Single-residue edits to a minibinder against an archaeal manganese transport regulator

Target, the manganese transport regulator of a Candidatus Bathyarchaeota archaeon: MGSLTRKEVEYLKAVFDLTSNRDLASSLDIANNLGVSCATASETLKRLSEKGLVIREPWKGVRLSELGFKEINKIVRNHRVFETYAHKVLLVSLNEACECARRIEMYLSEEIVNSMCRILGHPKKCPHNKDIPRGIPCCVRE

Starting binder, 74 residues: MKLTKKEIVDKALELVLKYLKKYGNFDYEAYIKAEKKIKNKDVARYFRRFMYYKLHKGEEEFLKFAEKVRKEAQ

The two are predicted to dock like this:
């Protein structure tokens, strides 16, 4: 889990964003989203597929694998738990909390995130009214 | 017998809502189990799409999106 680079995380986020309202994202879609060439996007997606993080469907596009989605779920949880904590406990503006969360989301340890989650009372939604994914066993029956 | 697009979308939404009623919030392990139980590939595809959208955009935006997709499938 700590083996992903910043570049790889940004690609997985782009695939997640794009496939949230369509079945597959093309290399061109991802290139446009990230501001890179289509050739660069295609090469990076091939490498992510070799790592088992995305599934390529030839001539159709890519989507997250189970492992890729697991990584995204972890990133989303880290972001939303931290921004909630910064906003509600540290009394930082929501904009500042969100900006900071975006910068540190991939570096937050599970232990730190779960500790913030417990202090917050296991919130189901962040201040943007989006789901906070459950941490298991942090949030279930505990 | 083949399902119409309307039937596929309606079934996928039924499964999403059943999931949310049972689990409340997003839970990765429960999601993977639920997705794997879906036999019809098209229903599974729409289930994933709806669940991703809800996780990405939140419940309010998800409900708007789900209604739009339902209308387009009519």
């Amino acid at each position: 889990m700590g083996s992903l680079t910043r570049k790889e995380v940004e690609y997985l986020k782009a695939v997640f964003d794009l496939t949230s309202n369509r079945d597959l994202a093309s290399s061109l879609d991802i290139a446009n989203n990230l501001g890179v060439s289509c050739a660069t996007a295609s090469e990076t997606l091939k490498r992510l597929s070799e790592k088992g993080l995305v599934i390529r469907e030839p001539w159709k596009g890519v989507r997250l694998s189970e492992l890729g989605f697991k990584e995204i779920n972890k990133i989303v949880r880290n972001h939303r738990v931290f921004e909630t904590y910064a906003h509600k406990v540290l009394l930082v503006s929501l904009n500042e909390a969100c900006e900071c969360a975006r910068r540190i989301e991939m570096y937050l340890s599970e232990e730190i995130v779960n500790s913030m989650c417990r202090i917050l009372g296991h919130p189901k939604k962040c201040p943007h009214n989006k789901d906070i994914p459950r941490g298991i066993p942090c949030c279930v029956r505990e | 017998m083949k399902l119409t697009k309307k039937e596929i979308v309606d079934k996928a939404l039924e499964l999403v809502l059943k999931y949310l009623k049972k689990y409340g919030n997003f839970d990765y392990e429960a999601y993977i189990k639920a997705e794997k139980k879906i036999k019809n590939k098209d229903v599974a595809r729409y289930f994933r799409r709806f669940m991703y959208y809800k996780l990405h955009k939140g419940e309010e935006e998800f409900l708007k999106f789900a209604e739009k997709v339902r209308k387009e499938a009519q």

The target site comprised helical residues (including Phe16, Ser20, Asn21, Glu66, Phe69 and Arg80), strand residues Arg63 and Leu64, and loops bearing Arg22, Asp23 and Lys124 to Ile136. The binder met it mainly through a loop at positions 25 to 27 and helices 2 and 3. All structures and binding outcomes here came from computational prediction, not measurement. Each variant was made from, and compared with, the best design so far, called the template.

(1) Binder Tyr28, in helix 2, was changed to Phe. The tyrosine lay against target Phe69, Lys70 and Asn73 and hydrogen-bonded to the Glu66 backbone. The variant ranked better and became the template. Phe kept the packing without the hydrogen bond, suggesting that the hydroxyl was dispensable, although the contacts did not explain the gain.

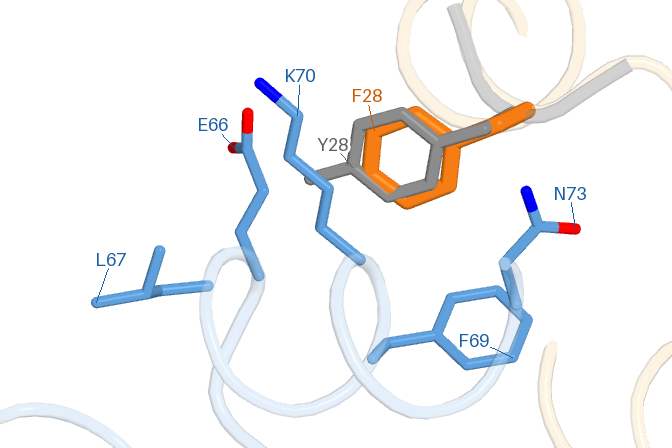
Tyr28 to Phe, with the old side chain gray, the new one orange, and target Glu66, Leu67, Phe69, Lys70 and Asn73 blue. Only one of the repeated predictions is pictured each time, with dashes for its possible hydrogen bonds; the description keeps to bonds found in a majority of the models.

(2) Arg48 to Pro replaced a helix 3 residue that rested against the like-charged target Arg63. This edit was predicted to destabilize the complex greatly. No reliable pose emerged, probably because proline, lacking a backbone amide hydrogen, disrupted the helix.

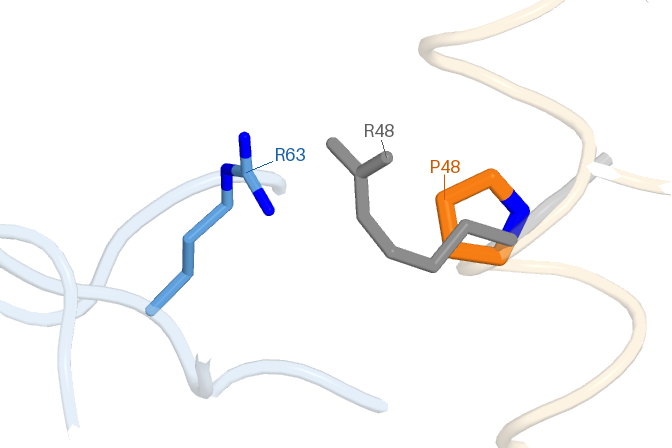
Arg48 to Pro, overlaid on the template's pose beside target Arg63.

(3) Arg45 to Glu altered a helix 3 residue that formed a salt bridge with target Asp23. The variant ranked far worse. It could not be placed with confidence, plausibly because the two carboxylates repelled each other.

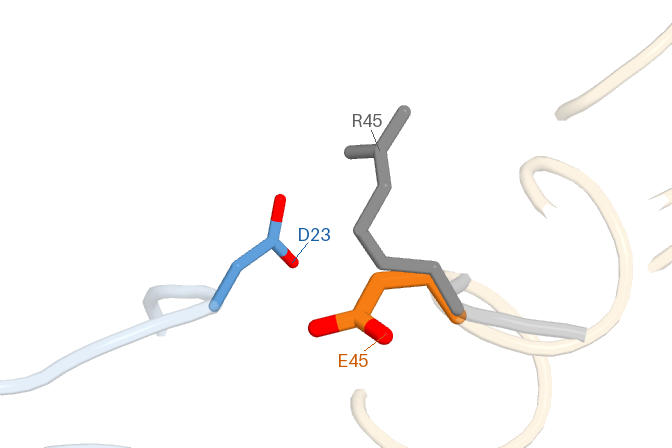
Arg45 to Glu, overlaid on the template's pose beside target Asp23.

(4) Arg45 to Lys changed the same partner of target Asp23. The ranking was essentially unchanged, and the template was retained. Lys touched Asp23 without a salt bridge, implying that this ion pair contributed little.

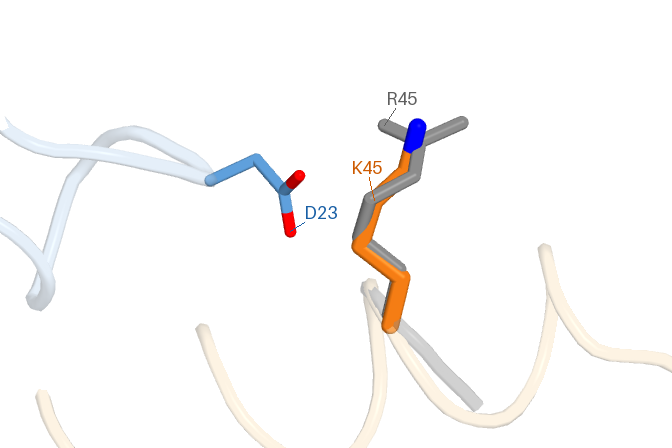
Arg45 to Lys, with target Asp23.

(5) Arg49 to Lys replaced a helix 3 residue that contacted target Asn21 and Arg22 and paired with Asp23. Strong destabilization was predicted. The variant had no dependable pose despite keeping the charge, so arginine's reach or flat guanidinium group may have mattered.

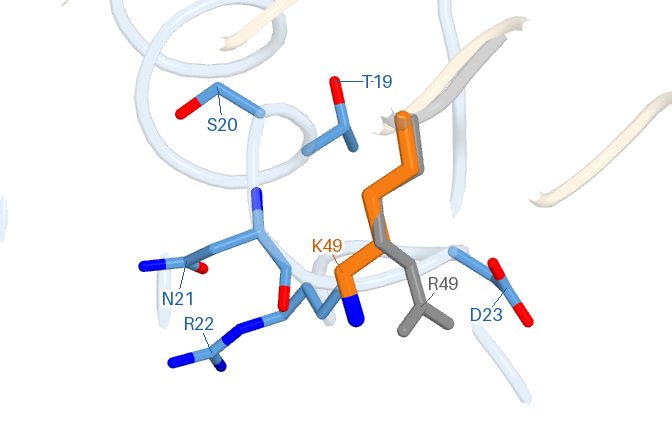
Arg49 to Lys, overlaid on the template's pose near target Thr19 to Asp23.

(6) Arg45 to Ser shortened the binder side chain bridging to target Asp23. This variant ranked better and was carried forward. Ser hydrogen-bonded to Asp23, and binder Arg49 gained packing against that aspartate. The small polar residue may have left Arg49 more room.

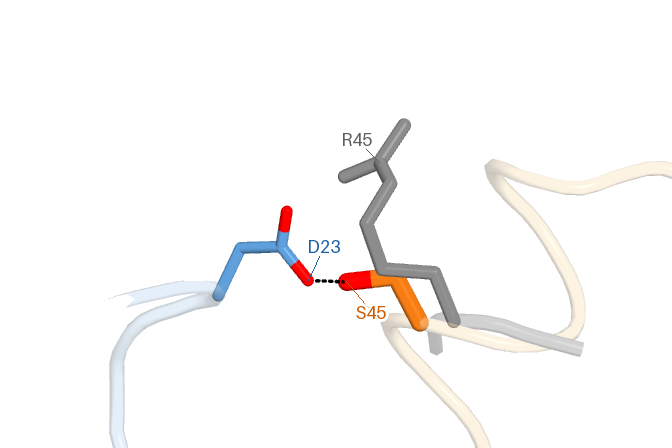
Arg45 to Ser, with target Asp23.

(7) Asn25 to Ser edited a loop residue that touched target Lys124 and hydrogen-bonded to the Ile132 backbone. The variant ranked level with the template and was not adopted. Ser kept both contacts, bonded to the Lys124 backbone and reached Arg134, apparently without net benefit.

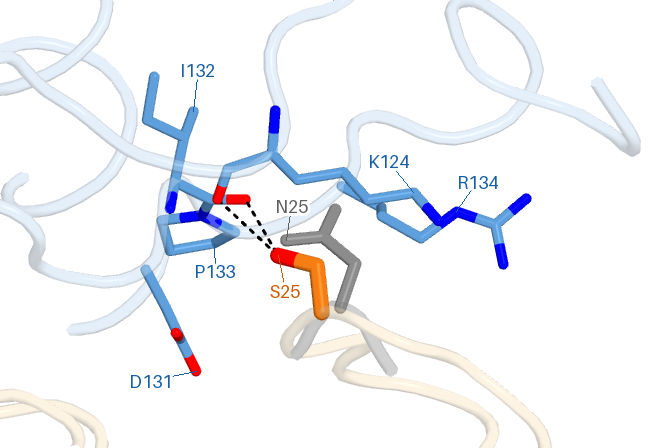
Asn25 to Ser, with target Lys124 and Asp131 to Arg134.

(8) Arg49 to Val replaced the side chain now lying along target Asn21, Arg22 and Asp23. It ranked far worse, with no trustworthy pose. Short, branched valine presumably could not span this polar surface, and it also suits helices poorly.

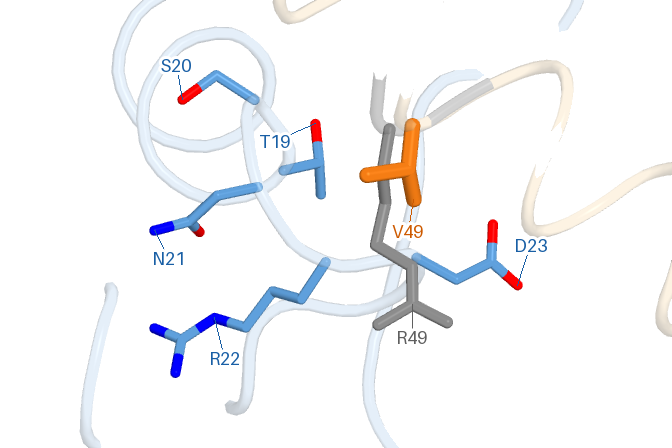
Arg49 to Val, overlaid on the template's pose near target Thr19 to Asp23.

(9) Asp27 to Gln neutralized a loop residue that formed a salt bridge with target Arg134. Predicted stability was about the same, and Asp stayed. Gln instead touched target Ile136, while binder Asn25 gained contact with Arg134, which may have offset the lost ion pair.

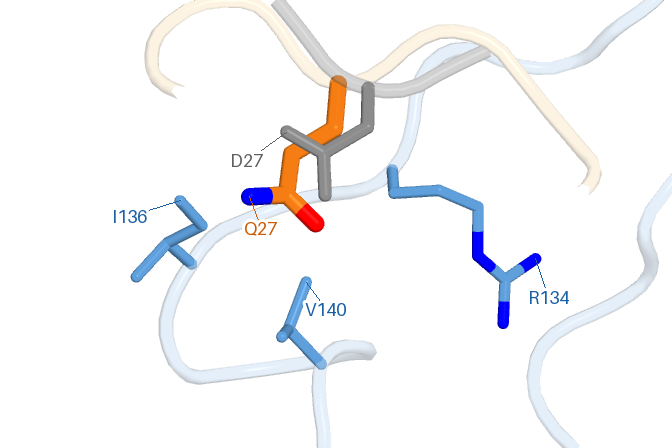
Asp27 to Gln, with target Arg134, Ile136 and Val140.

(10) Phe28 to Tyr restored the hydroxyl on the ring contacting target Phe69, Lys70 and Asn73. The ranking held steady, so Phe remained. The hydrogen bond to the target Glu66 backbone returned. The earlier advantage of Phe thus seemed either small or dependent on the rest of the sequence.

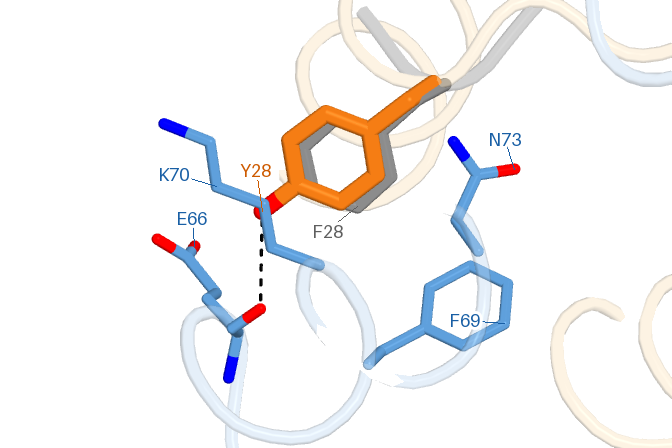
Phe28 to Tyr, with target Glu66, Phe69, Lys70 and Asn73.

(11) Tyr52 to Glu replaced a helix 3 ring seated among target Phe16, Ser20, Leu64 and Phe69. The edit was predicted to destabilize the complex severely. Glu touched only Phe69, and binder Arg48 and Arg49 lost their packing against target Arg63 and Asp23, respectively. A carboxylate was probably a poor match for this largely hydrophobic patch.

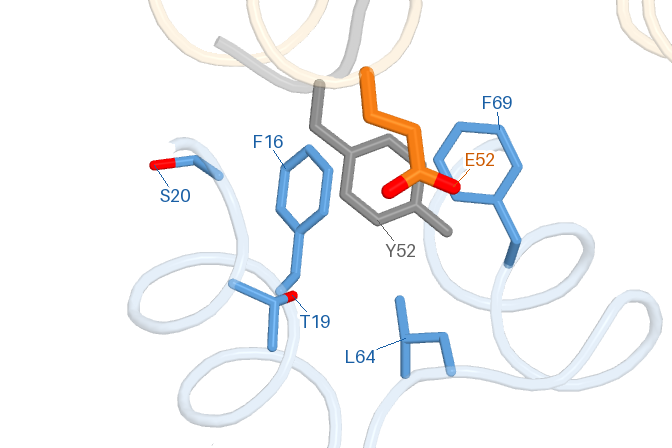
Tyr52 to Glu, with target Phe16, Thr19, Ser20, Leu64 and Phe69.

(12) Gly58 to His added a side chain at a loop position that only grazed target Lys130. The variant ranked far worse. His hydrogen-bonded to the target His128 backbone and contacted Asn129 and Lys130. However, binder Glu59 now lay near the like-charged target Asp131, and binder Asp27 traded target Arg134 for Arg141. That repulsion, or strain in a turn suited to glycine, may have outweighed the added contacts.

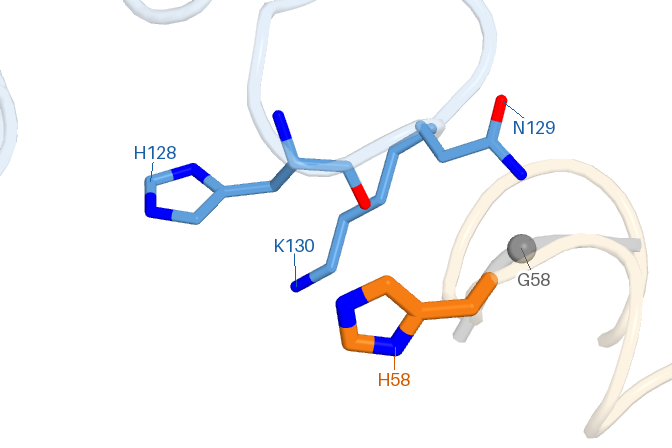
Gly58 to His, with target His128, Asn129 and Lys130.

(13) Phe26 to His changed a loop residue that packed against target Phe69, Asn73 and Pro133 and shared a backbone hydrogen bond with Arg134. A large loss of stability was predicted. The binder's placement became uncertain, suggesting that a smaller, polar ring could not replace the hydrophobic one.

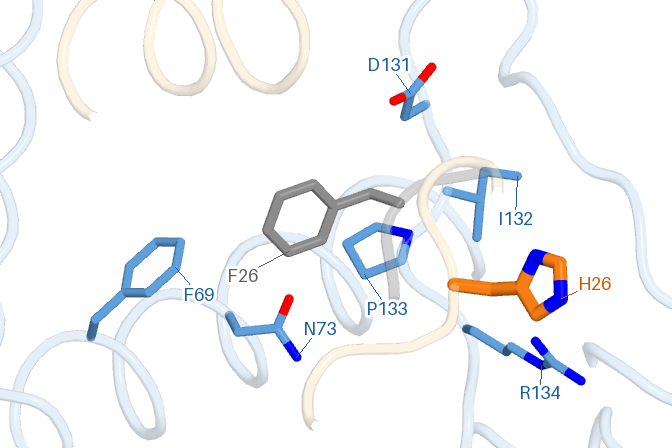
Phe26 to His, overlaid on the template's pose near target Phe69, Asn73 and Asp131 to Arg134.

(14) Ile32 to His altered a helix 2 residue resting on target Glu66. This variant ranked worse. His hydrogen-bonded to Glu66, but binder Lys36 lost its salt bridge to that residue, perhaps through competition. New contacts from binder Tyr23 and Asp27 to target Arg141 evidently did not compensate.

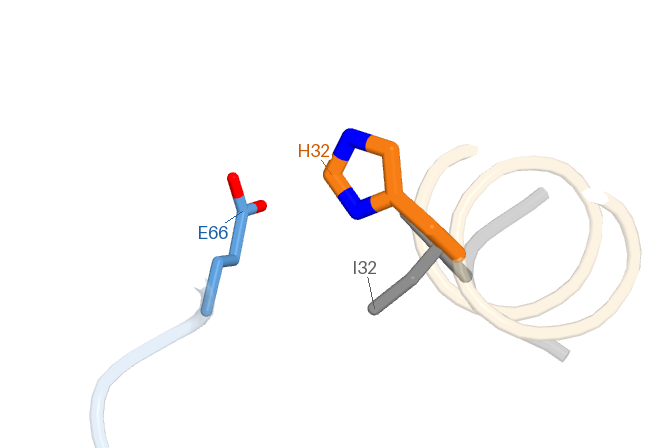
Ile32 to His, with target Glu66.

(15) Tyr53 to Lys replaced a helix 3 ring lying against target Ser20 and Asn21. The edit was predicted to stabilize the complex and entered the template. Lys still touched Ser20 and now hydrogen-bonded to Asn21, although binder Glu59 lost its salt bridge with target Lys125. A flexible hydrogen-bond donor may have suited this polar patch better.

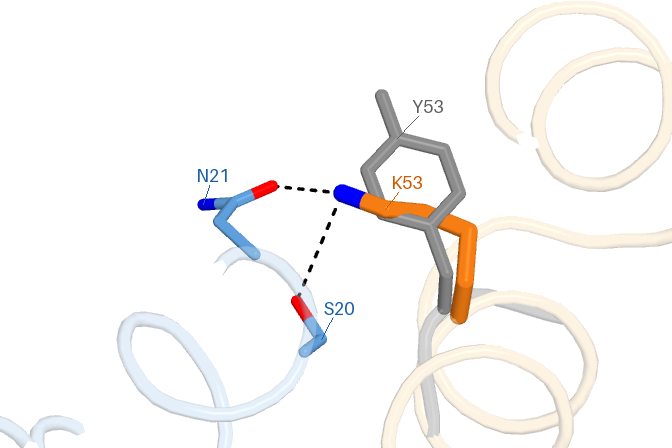
Tyr53 to Lys, with target Ser20 and Asn21.

(16) Asp27 to Glu lengthened the acidic partner of target Arg134. The ranking did not move appreciably, and the template stood. Glu kept that salt bridge, added one to target Arg141, and packed against Arg134 and Ile136. Why these additions brought no gain was unclear.

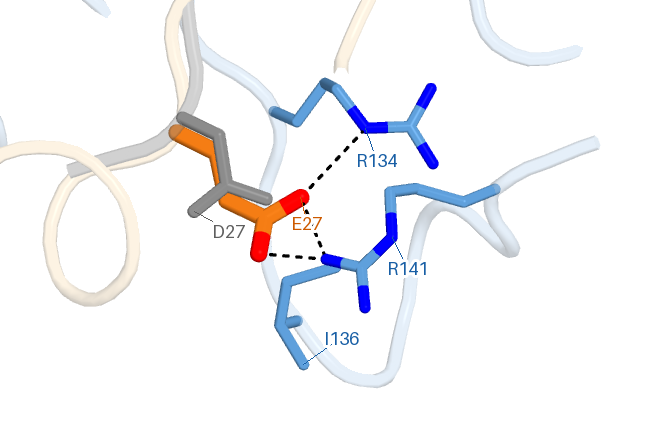
Asp27 to Glu, with target Arg134, Ile136 and Arg141.

(17) Leu55 to Asp changed a helix 3 residue whose side chain met target Phe16, Phe69 and Pro133 and whose backbone hydrogen-bonded to Arg80. The variant ranked far worse. No convincing pose was found, probably reflecting the cost of burying a charge among nonpolar residues.

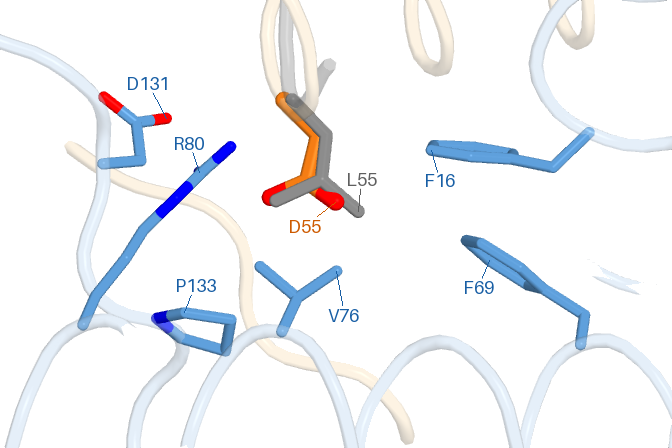
Leu55 to Asp, overlaid on the template's pose near target Phe16, Phe69, Arg80 and Pro133.

The best design was variant 15, which combined Tyr28 to Phe, Arg45 to Ser and Tyr53 to Lys. It ranked far better than the starting binder, and its interface was predicted with confidence.

Final binder: MKLTKKEIVDKALELVLKYLKKYGNFDFEAYIKAEKKIKNKDVASYFRRFMYKKLHKGEEEFLKFAEKVRKEAQ

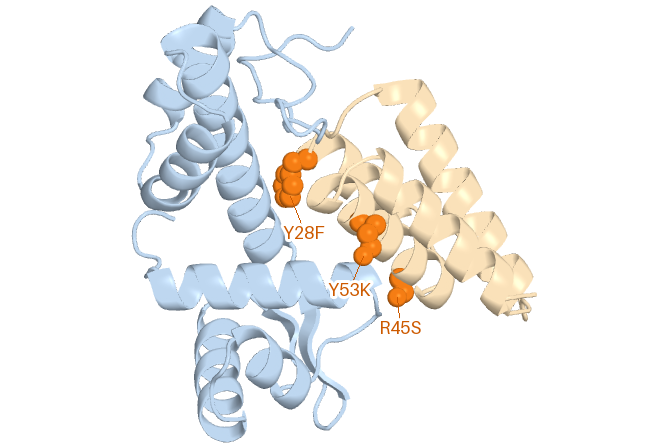
The final complex, with the target pale blue, the binder pale orange and the side chains that differ from the start as orange spheres.

Overall, the predictions favored large hydrophobic or aromatic side chains at binder positions 26, 52 and 55, covering target Phe16, Leu64, Phe69 and Pro133. An aromatic ring at position 28 flanked this patch and needed no hydroxyl. Along the polar target stretch from Ser20 to Asp23, they favored a small hydrogen-bonding Ser at binder position 45, Arg at 49 and Lys at 53. Positions 25 and 27 tolerated the polar alternatives tried, but extra contacts there brought no predicted gain. The predictions disfavored polar or acidic replacements over the hydrophobic patch, an acid facing target Asp23, Lys or Val at binder position 49, proline within helix 3, and His in place of binder Ile32 or Gly58.